The target was a siderophore-interacting protein from Acetobacteraceae, or possibly one domain of it. The site was a stretch of surface built around an exposed β-strand, with loops and short helical segments alongside.

Target sequence: MRRIVVSQIVPLSTRMRRIVFTGADLHDFVAPGADDHVRLFFPSPGQAGPVLPRLVPRGKPDGHAPDGHEPDGEPVVARDYTPRRFDPASGELTIDFVLHDSGPAACWARHAVSGLWLGMGGPAASYLPPPICTAHLLIGDDTALPAIARMVEGYPVDHAITVLLATEETPKTYPLRRHGALTVHRYAPSKDGADLIAAIEALTLPPLSELHVWIAGEIDIVRHLRSHLIQKKAVPRDRIRAAGYWRAGKTGGGSHMEIGAALAPDA

Starting sequence of the 72-residue minibinder: SLDAVVRLILRMLQFDVREDREIIVRRPGEVRLIVIRPDPLDDRFYRVPVRVITARAGGQFIKHDLYRVRRQ

In silico complex, binder last:
């Protein structure tokens, strides 16, 4: 568990805010996978600081505890985020926040100022695509943009990358920077992902033996996209990494899941 | 549960470790990388990052654990 302190706030757009964190606990931070998640622990309304999960006692073999649950009476407000960038020389960790709901994390990010602090755990896991995959199809919404940006920036320059985005962000508000083959298609967000499906149908896919597909965003859209790629485009399941980052609500306002909540399409 | 790897870490931490110590444990289908590192923020403790690397058809998967162990 790390303590991280807000050092800088950069508004990217009305929907996304970039926050730079520092702290001595970041001295050994690593996040080798582009879609790694850290778990941030936020204060609830009226709390001076976050409620942290209990640490595991020294010499633990048992697994009883403290996997992020708190004792009764004090709620833990925790959400998963992509570490957008970490600079080991300066000890600065950048995280991009989507501001689209009224939940505690979005509320905190909307009002954050320098000097506020959060608890941070993880990343617990990392994923690296198969080395044979030199072509990448990356599909997502605003919640997936930080991970997609890391892939676009970090994948070998001789790899080919195609990005399909359901976003209101523009190249000015959220640039995707790459020297090398990059194609980006942007669509307005929708509840059913129809434009993303149509975009997949219009693509000529690279040879499937070399193709890595990555999908993240609203869980029902992610499931639909994954199913379409398997059934209609014959993409092998082991070439697709897909995850639900949130779930839309029925009442028009949306009910948000924690990023990295368990509904991967193949679970 | 304590397994042979965890018991090895505990035995090594009975000694005063002043520099990073790296242990690689290879098993069928996985590699474990264990580093025993003095905590630069608190000299009463070691930080022990453990990485378990599994290669599969769908890519490489890495599990990260971090233990904090008091010096004896």
């Amino acid at each position: 568990m790390r303590r991280i302190v807000v050092s800088q706030i950069v508004p990217l757009s009305t929907r996304m805010r970039r926050i730079v964190f520092t702290g001595a606990d970041l001295h050994d931070f690593v996040a080798p996978g582009a879609d790694d998640h850290v778990r941030l622990f936020f204060p609830s309304p009226g709390q001076a600081g976050p409620v942290l999960p209990r640490l595991v006692p020294r010499g633990k073999p048992d697994g009883h505890a403290p996997d992020g649950h708190e004792p009764d009476g004090e709620p833990v407000v925790a959400r998963d985020y992509t570490p957008r960038r970490f600079d080991p020389a300066s000890g600065e960790l950048t995280i991009d926040f989507v501001l689209h709901d009224s939940g505690p994390a979005a509320c905190w990010a909307r009002h954050a100022v320098s000097g506020l602090w959060l608890g941070m755990g993880g990343p617990a896991a990392s994923y690296l695509p198969p080395p044979i995959c030199t072509a990448h199809l990356l599909i997502g919404d605003d919640t997936a943009l930080p991970a997609i940006a890391r892939m676009v920036e970090g994948y070998p320059v001789d790899h080919a990358i195609t990005v399909l985005l359901a976003t209101e962000e523009t190249p000015k508000t959220y640039p995707l920077r790459r020297h090398g083959a990059l194609t980006v298609h942007r669509y307005a967000p929708s509840k059913d992902g129809a434009d993303l499906i149509a975009a997949i149908e219009a693509l000529t896919l690279p040879p499937l033996s070399e193709l890595h597909v990555w999908i993240a965003g609203e869980i029902d859209i992610v499931r639909h996209l994954r199913s379409h790629l398997i059934q209609k485009k014959a993409v092998p399941r082991d070439r697709i990494r897909a995850a639900g980052y949130w779930r839309a609500g029925k009442t028009g306002g949306g009910s948000h899941m924690e990023i990295g909540a368990a509904l991967a399409p193949d679970a | 549960s304590l397994d042979a790897v965890v018991r090895l870490i505990l035995r090594m931490l009975q000694f005063d470790v002043r520099e990073d110590r790296e242990i690689i444990v290879r098993r069928p289908g996985e590699v474990r990388l264990i580093v025993i590192r003095p905590d630069p923020l608190d000299d009463r403790f070691y930080r022990v990052p453990v990485r378990v690397i599994t290669a599969r058809a769908g890519g490489q998967f890495i599990k990260h654990d971090l233990y904090r162990v008091r010096r004896q």

All structures and binding outcomes described here were computed, and none was measured. Each round made several substitutions in the incumbent, the best design up to that point.

At the start, binder Gln60, Ile62 and His64, on the fourth strand, formed backbone hydrogen bonds with target Leu128, Ser126 and Ala124. Binder Pro40 and Leu41 lay against target His27, and binder Arg47 formed a salt bridge with target Asp28.

Round 1 changed Arg7 to Glu, Arg51 to Phe, Ala57 to Arg and His64 to Gln. Relative to the incumbent, the variant was predicted to bind far worse. Binder Gln64 kept the backbone bond to target Ala124 but lost the histidine's packing and its hydrogen bond to target Ser126. Binder Arg57 traded a backbone bond to target Arg239 for a salt bridge with target Asp238. No single change could be blamed.

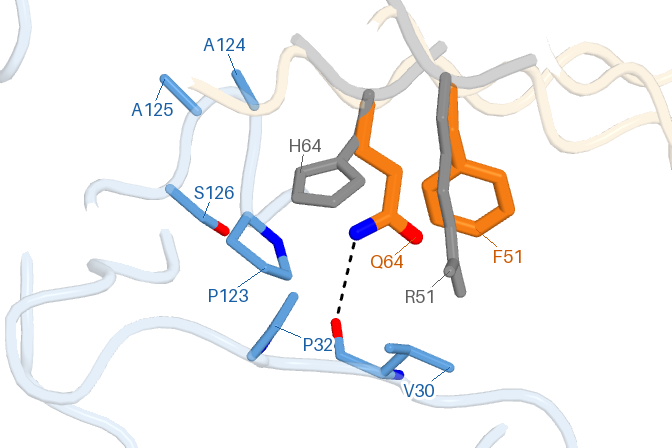
His64 to Gln and Arg51 to Phe near target Val30, Pro32 and Pro123 to Ser126, with old side chains gray, new ones orange and target residues blue. In every panel, a dashed line is a polar contact in that particular model; only those that persist from model to model count as bonds in the text.

Round 2 changed Leu41 to Asp, Ala57 to Gly, Gly58 to Ser and His64 to Gln. The computed effect on binding was strongly detrimental, and the binder could not be placed reliably. Its Leu41 had rested on target Ala24 and His27, in a patch that also holds Asp25 and Asp28, so an aspartate may have been repelled.

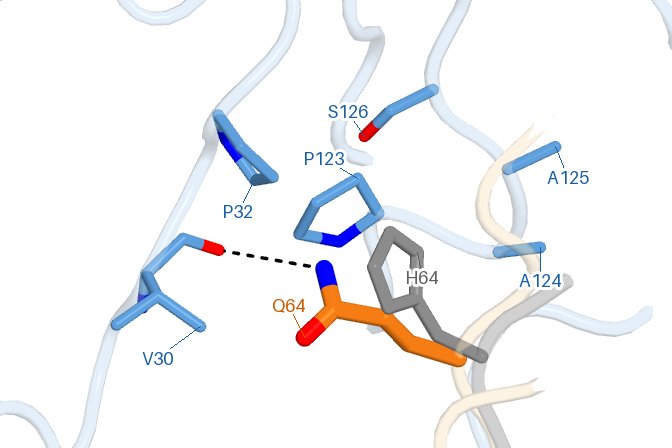
His64 to Gln with target Val30, Pro32 and Pro123 to Ser126.

Round 3 changed Gly58 to Val, Ile62 to Val, His64 to Leu and Val69 to Ala. Carrying these, the modelled complex appeared much less stable than the incumbent's, and its geometry was uncertain. Binder Gly58 had hydrogen bonded through its backbone to target Tyr127. Valine allows far fewer backbone conformations than glycine and may have distorted that loop.

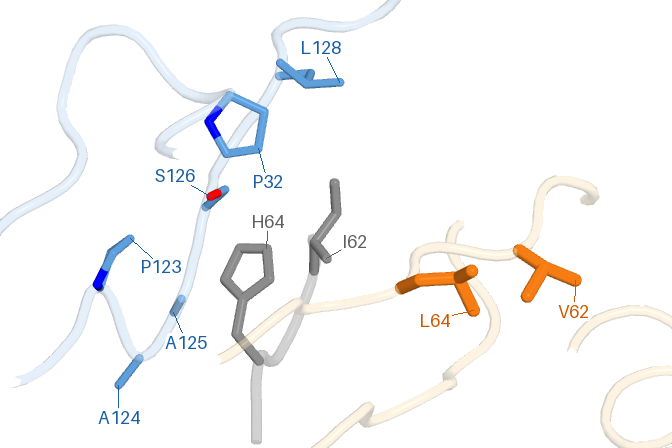
His64 to Leu and Ile62 to Val, overlaid on the incumbent's pose, with target Pro32, Ala124, Ser126 and Leu128.

Round 4 changed Met12 to Gln, Gln60 to Tyr and His64 to Gln. By prediction, the set likely favored complex formation, and the variant became the incumbent. Binder Tyr60 kept its backbone bond and added packing against target Leu128 and Pro131, nonpolar surfaces well suited to an aromatic ring. Binder Gln12 reached target Val30 and Pro32, while binder Val5 and Leu13 gained contacts with target Leu128 and Val30, respectively. The gain plausibly came from this broader nonpolar coverage. Gln64 was evidently tolerable, which cast suspicion on its companions in rounds 1 and 2.

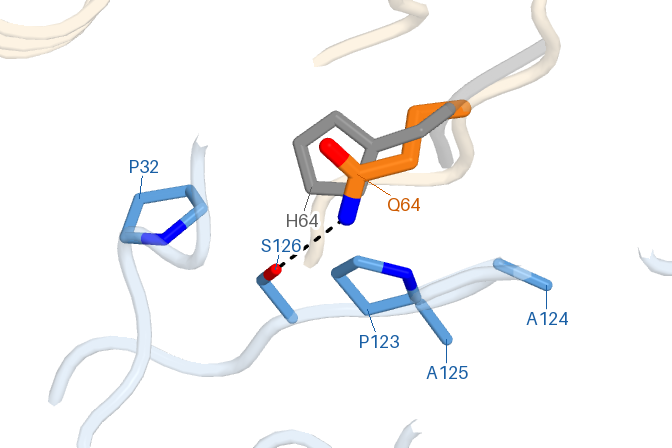
His64 to Gln with target Pro32 and Pro123 to Ser126.

Round 5 changed Pro40 to Asn, Ala57 to Trp, Gln64 to Val and Asp65 to Tyr. Predicted affinity fell sharply, and no dependable binding mode emerged. Binder Ala57 had only grazed target Pro130, Asp238 and Arg239, but may have lacked room for an indole. Removing binder Pro40 also took a rigid ring away from target His27.

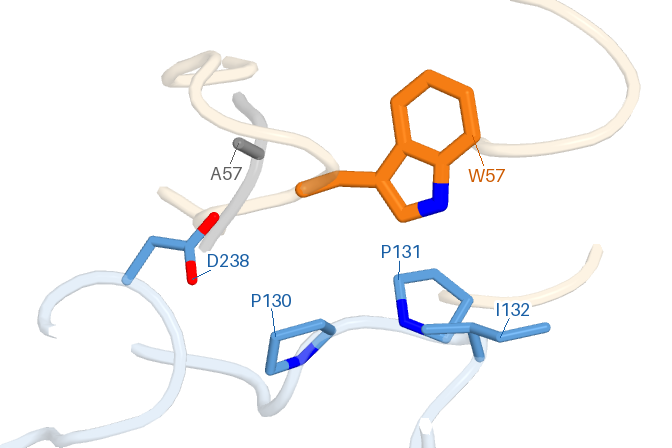
Ala57 to Trp with target Pro130, Pro131, Ile132 and Asp238.

Round 6 changed Leu41 to Val, Arg51 to Glu and Asp65 to Ser. Against the incumbent, predicted binding was far worse, with the binder's position unresolved. Its Leu41 had contacted target Ala24 and Asp25, Asp65 had touched target Pro61, and Arg51 had skimmed target Val30. These modest contacts did not explain so large a loss, although the charge reversal may have been unwelcome near an acidic patch.

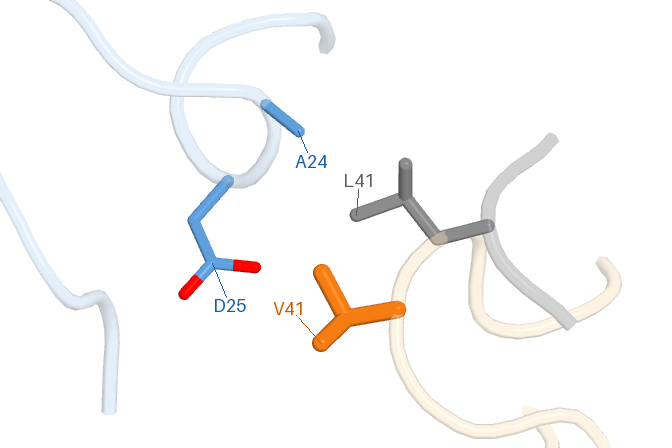
Leu41 to Val with target Ala24 and Asp25.

Round 7 changed Gln12 to His, Leu41 to Tyr, Phe61 to Tyr and Ile62 to Val. The modelled effect on binding was severely detrimental. Binder Tyr41 added hydrogen bonds to the backbone of target Ala24 and Asp25, and binder Tyr61 still lay against target Tyr127. However, binder His12 and Val62 both lost touch with target Pro32. Uncovering that ring may have cost more than the new bonds returned.

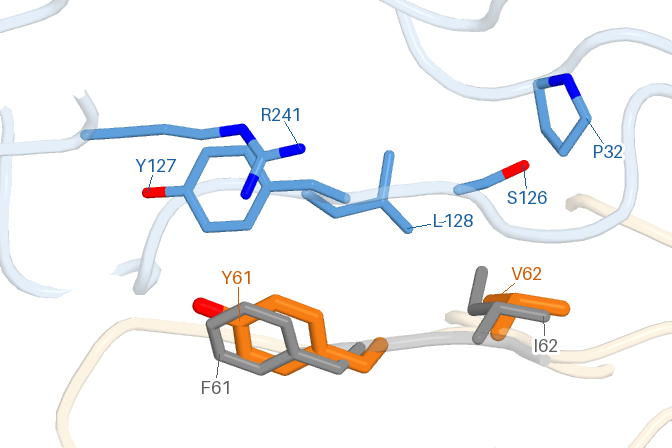
Ile62 to Val and Phe61 to Tyr with target Pro32, Ser126, Tyr127, Leu128 and Arg241.

Round 8 changed Gly59 to Ile, Phe61 to Leu and Leu66 to Glu. With these, the computed complex appeared far less stable and had no trustworthy arrangement. Binder Gly59 had sat beside target Tyr127 to Pro130, where a branched side chain may have been crowded. Binder Leu61 also lacked the ring that had met target Tyr127.

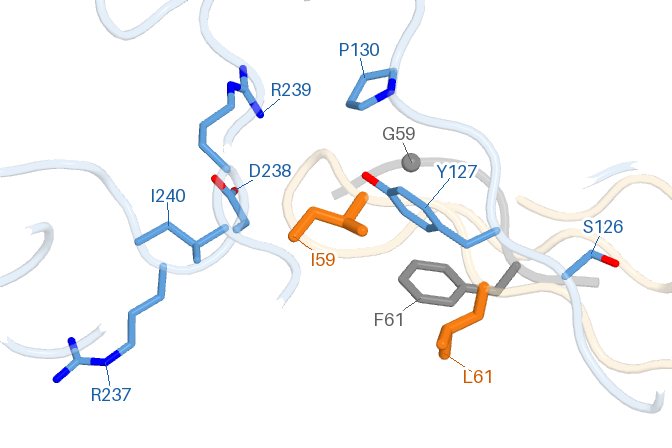
Gly59 to Ile and Phe61 to Leu, overlaid on the incumbent's pose, with target Tyr127, Pro130 and Arg237 to Ile240.

Round 9 changed Leu41 to Arg, Gly59 to Ala and Lys63 to Asp. The combination was predicted to favor complex formation, and all three were carried forward. Binder Arg41 formed a salt bridge with target Asp25. The methyl group of binder Ala59 settled against target Tyr127 and Pro130, suggesting space for a small side chain. Binder Asp63 made only glancing contact, and binder Gly58 lost its bond to target Tyr127. Either new interaction could have supplied the gain.

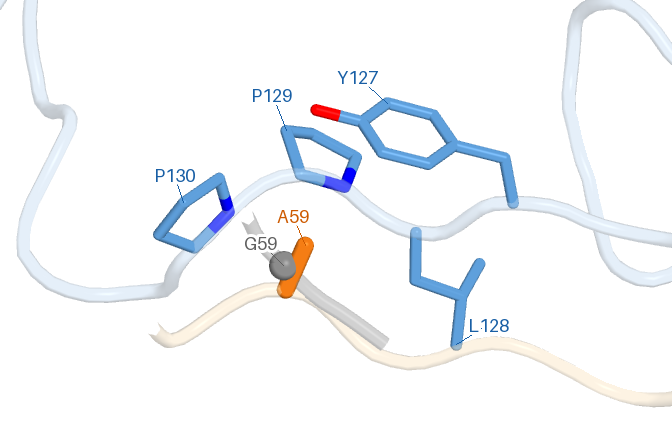
Gly59 to Ala with target Tyr127 to Pro130.

Round 10 changed Leu13 to Gln, Pro40 to Trp, Arg51 to Val and Gln64 to Glu. Computed affinity dropped steeply, and the docking became unreliable. Binder Leu13 had covered target Asp28 and Val30, and binder Pro40 had fitted against target Ala24 and His27. Making one polar and the other bulky may have disrupted both contacts.

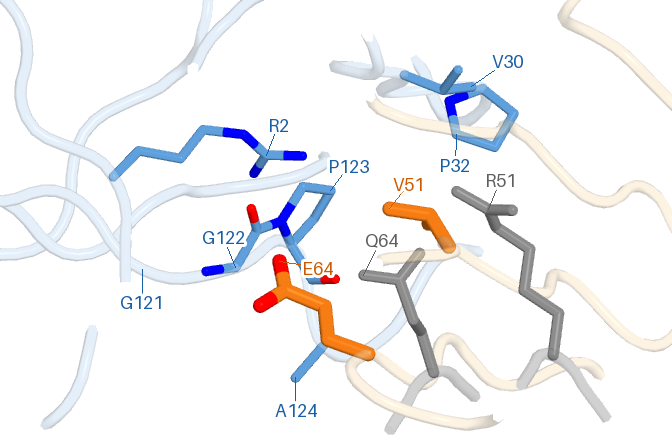
Gln64 to Glu and Arg51 to Val, overlaid on the incumbent's pose, with target Arg2, Val30, Pro32 and Gly121 to Ala124.

Round 11 changed Gln14 to Glu, Arg47 to Tyr and Asp63 to Glu. Compared with the incumbent, the variant was expected to bind much worse. Contacts at binder positions 14 and 63 changed little. Binder Tyr47 lay against target His27 but gave up the salt bridge with target Asp28. That loss was the likeliest cause, even though the arginine had been close to the like charge of target Arg2.

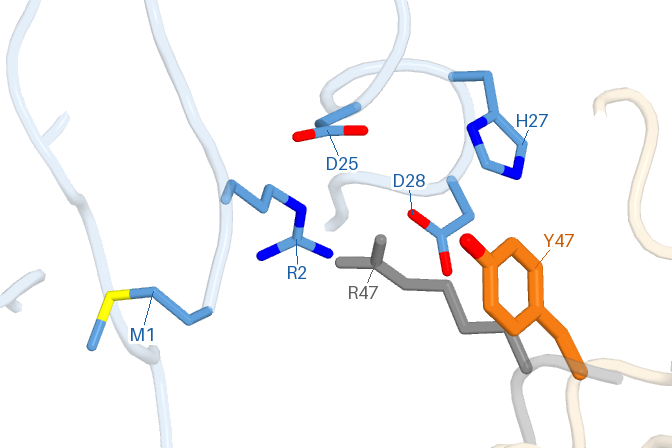
Arg47 to Tyr with target Arg2, Asp25, His27 and Asp28.

Round 12 changed Gln12 to Asp, Ala57 to Ile and Phe61 to Asn. The predicted effect was heavily detrimental, leaving no credible pose. Short polar residues were probably poor replacements for binder Gln12 over target Val30 and Pro32, and for binder Phe61 against target Tyr127. Binder Ile57 also added bulk beside target Asp238.

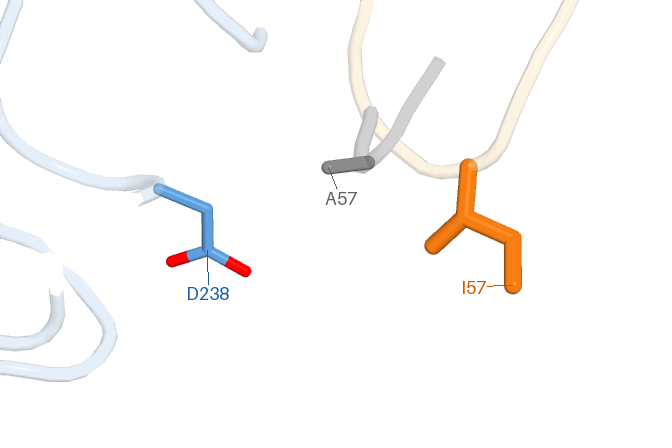
Ala57 to Ile, overlaid on the incumbent's pose, with target Asp238.

Round 13 changed Arg41 to Phe, Arg47 to Asp and Ala57 to Trp. So altered, the modelled complex looked far less stable, and its structure was in doubt. The binder lost the arginines that had paired with target Asp25 and Asp28, and its new Asp47 probably repelled those carboxylates.

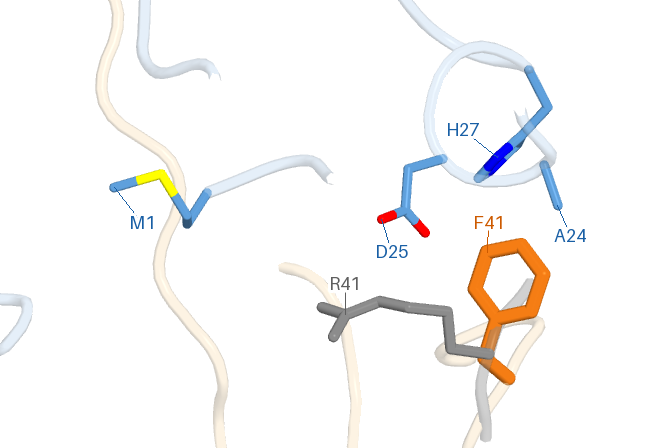
Arg41 to Phe with target Met1, Ala24, Asp25 and His27.

Round 14 changed Glu19 to Arg, Val25 to His, Asp43 to Pro and Pro49 to Asn. In the prediction, these likely favored complex formation, and the variant became the incumbent. None of the four held a steady target contact before or after. Elsewhere, binder Arg37 gained packing and a hydrogen bond with target His27, binder Arg47 bonded to the backbone of target Asp25, and binder Ala57 left target Asp238. The benefit was presumably indirect, through a shifted binder backbone or a more positive net charge.

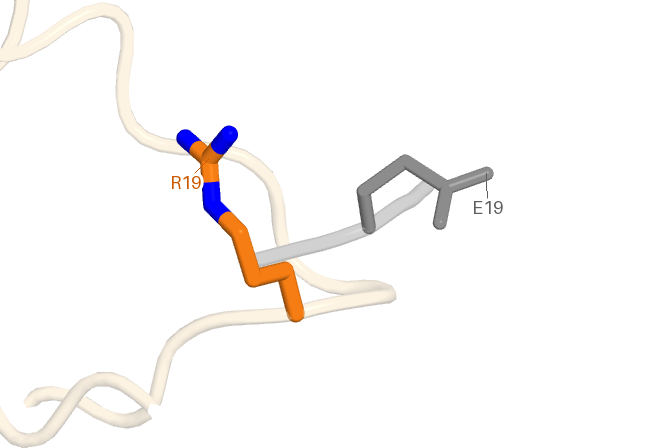
Glu19 to Arg, with no target residue close enough to draw.

Round 15 changed Arg41 to Ser, Tyr60 to Trp and Arg68 to Ser. Predicted affinity stayed about the same, and the incumbent was retained. Binder Trp60 reproduced the tyrosine's contacts with target Leu128 and Pro131. Binder Ser41 lost the salt bridge with target Asp25, while binder Asn49 gained a hydrogen bond to target Asp28. That bridge therefore seemed dispensable here, or was compensated.

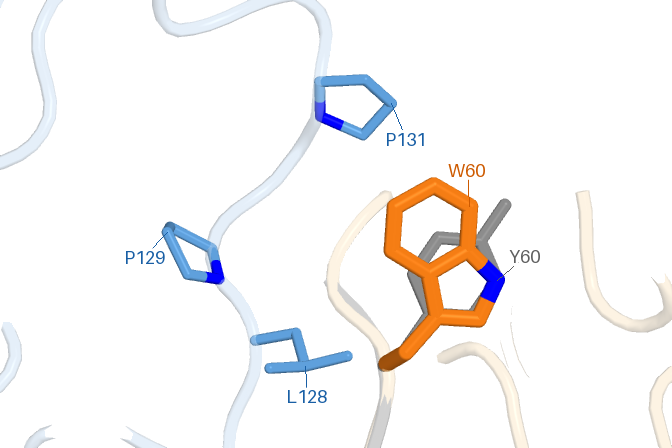
Tyr60 to Trp with target Leu128, Pro129 and Pro131.

The best design overall was that of round 14, which also carried the substitutions of rounds 4 and 9. It was predicted to bind far better than the starting design, with a confidently modelled interface.

Final sequence: SLDAVVRLILRQLQFDVRRDREIIHRRPGEVRLIVIRPDPRDPRFYRVNVRVITARAGAYFIDQDLYRVRRQ

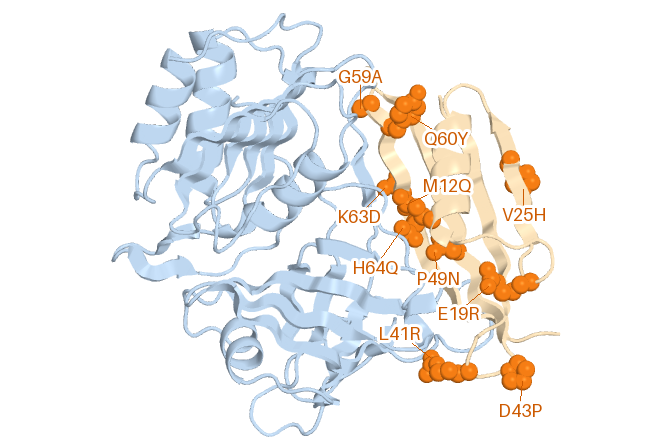
The final complex, with the target pale blue, the binder pale orange and side chains that differ from the start as orange spheres.

The predictions favored a binder that paired its strand with target Ala124, Ser126 and Leu128 through positions 64, 62 and 60, and covered the nonpolar surface around them. This meant Tyr or Trp at 60 against target Leu128 and Pro131, Phe61 and a small Ala59 against target Tyr127, Ile62 against target Pro32, and Gln or His at 64. On the binder's helix, Gln12 and Leu13 covered target Val30. The acidic patch at target Asp25 and Asp28 favored positive charge, most clearly binder Arg47, with Arg37 and Pro40 against target His27. Position 41 accepted Arg or Ser.

The predictions argued against acidic residues facing that patch, bulky side chains at binder positions 57 to 59, shortening Ile62, and replacing Pro40, Arg47, Arg51 or Phe61. Since substitutions were always tested in groups, each of these preferences remained an inference.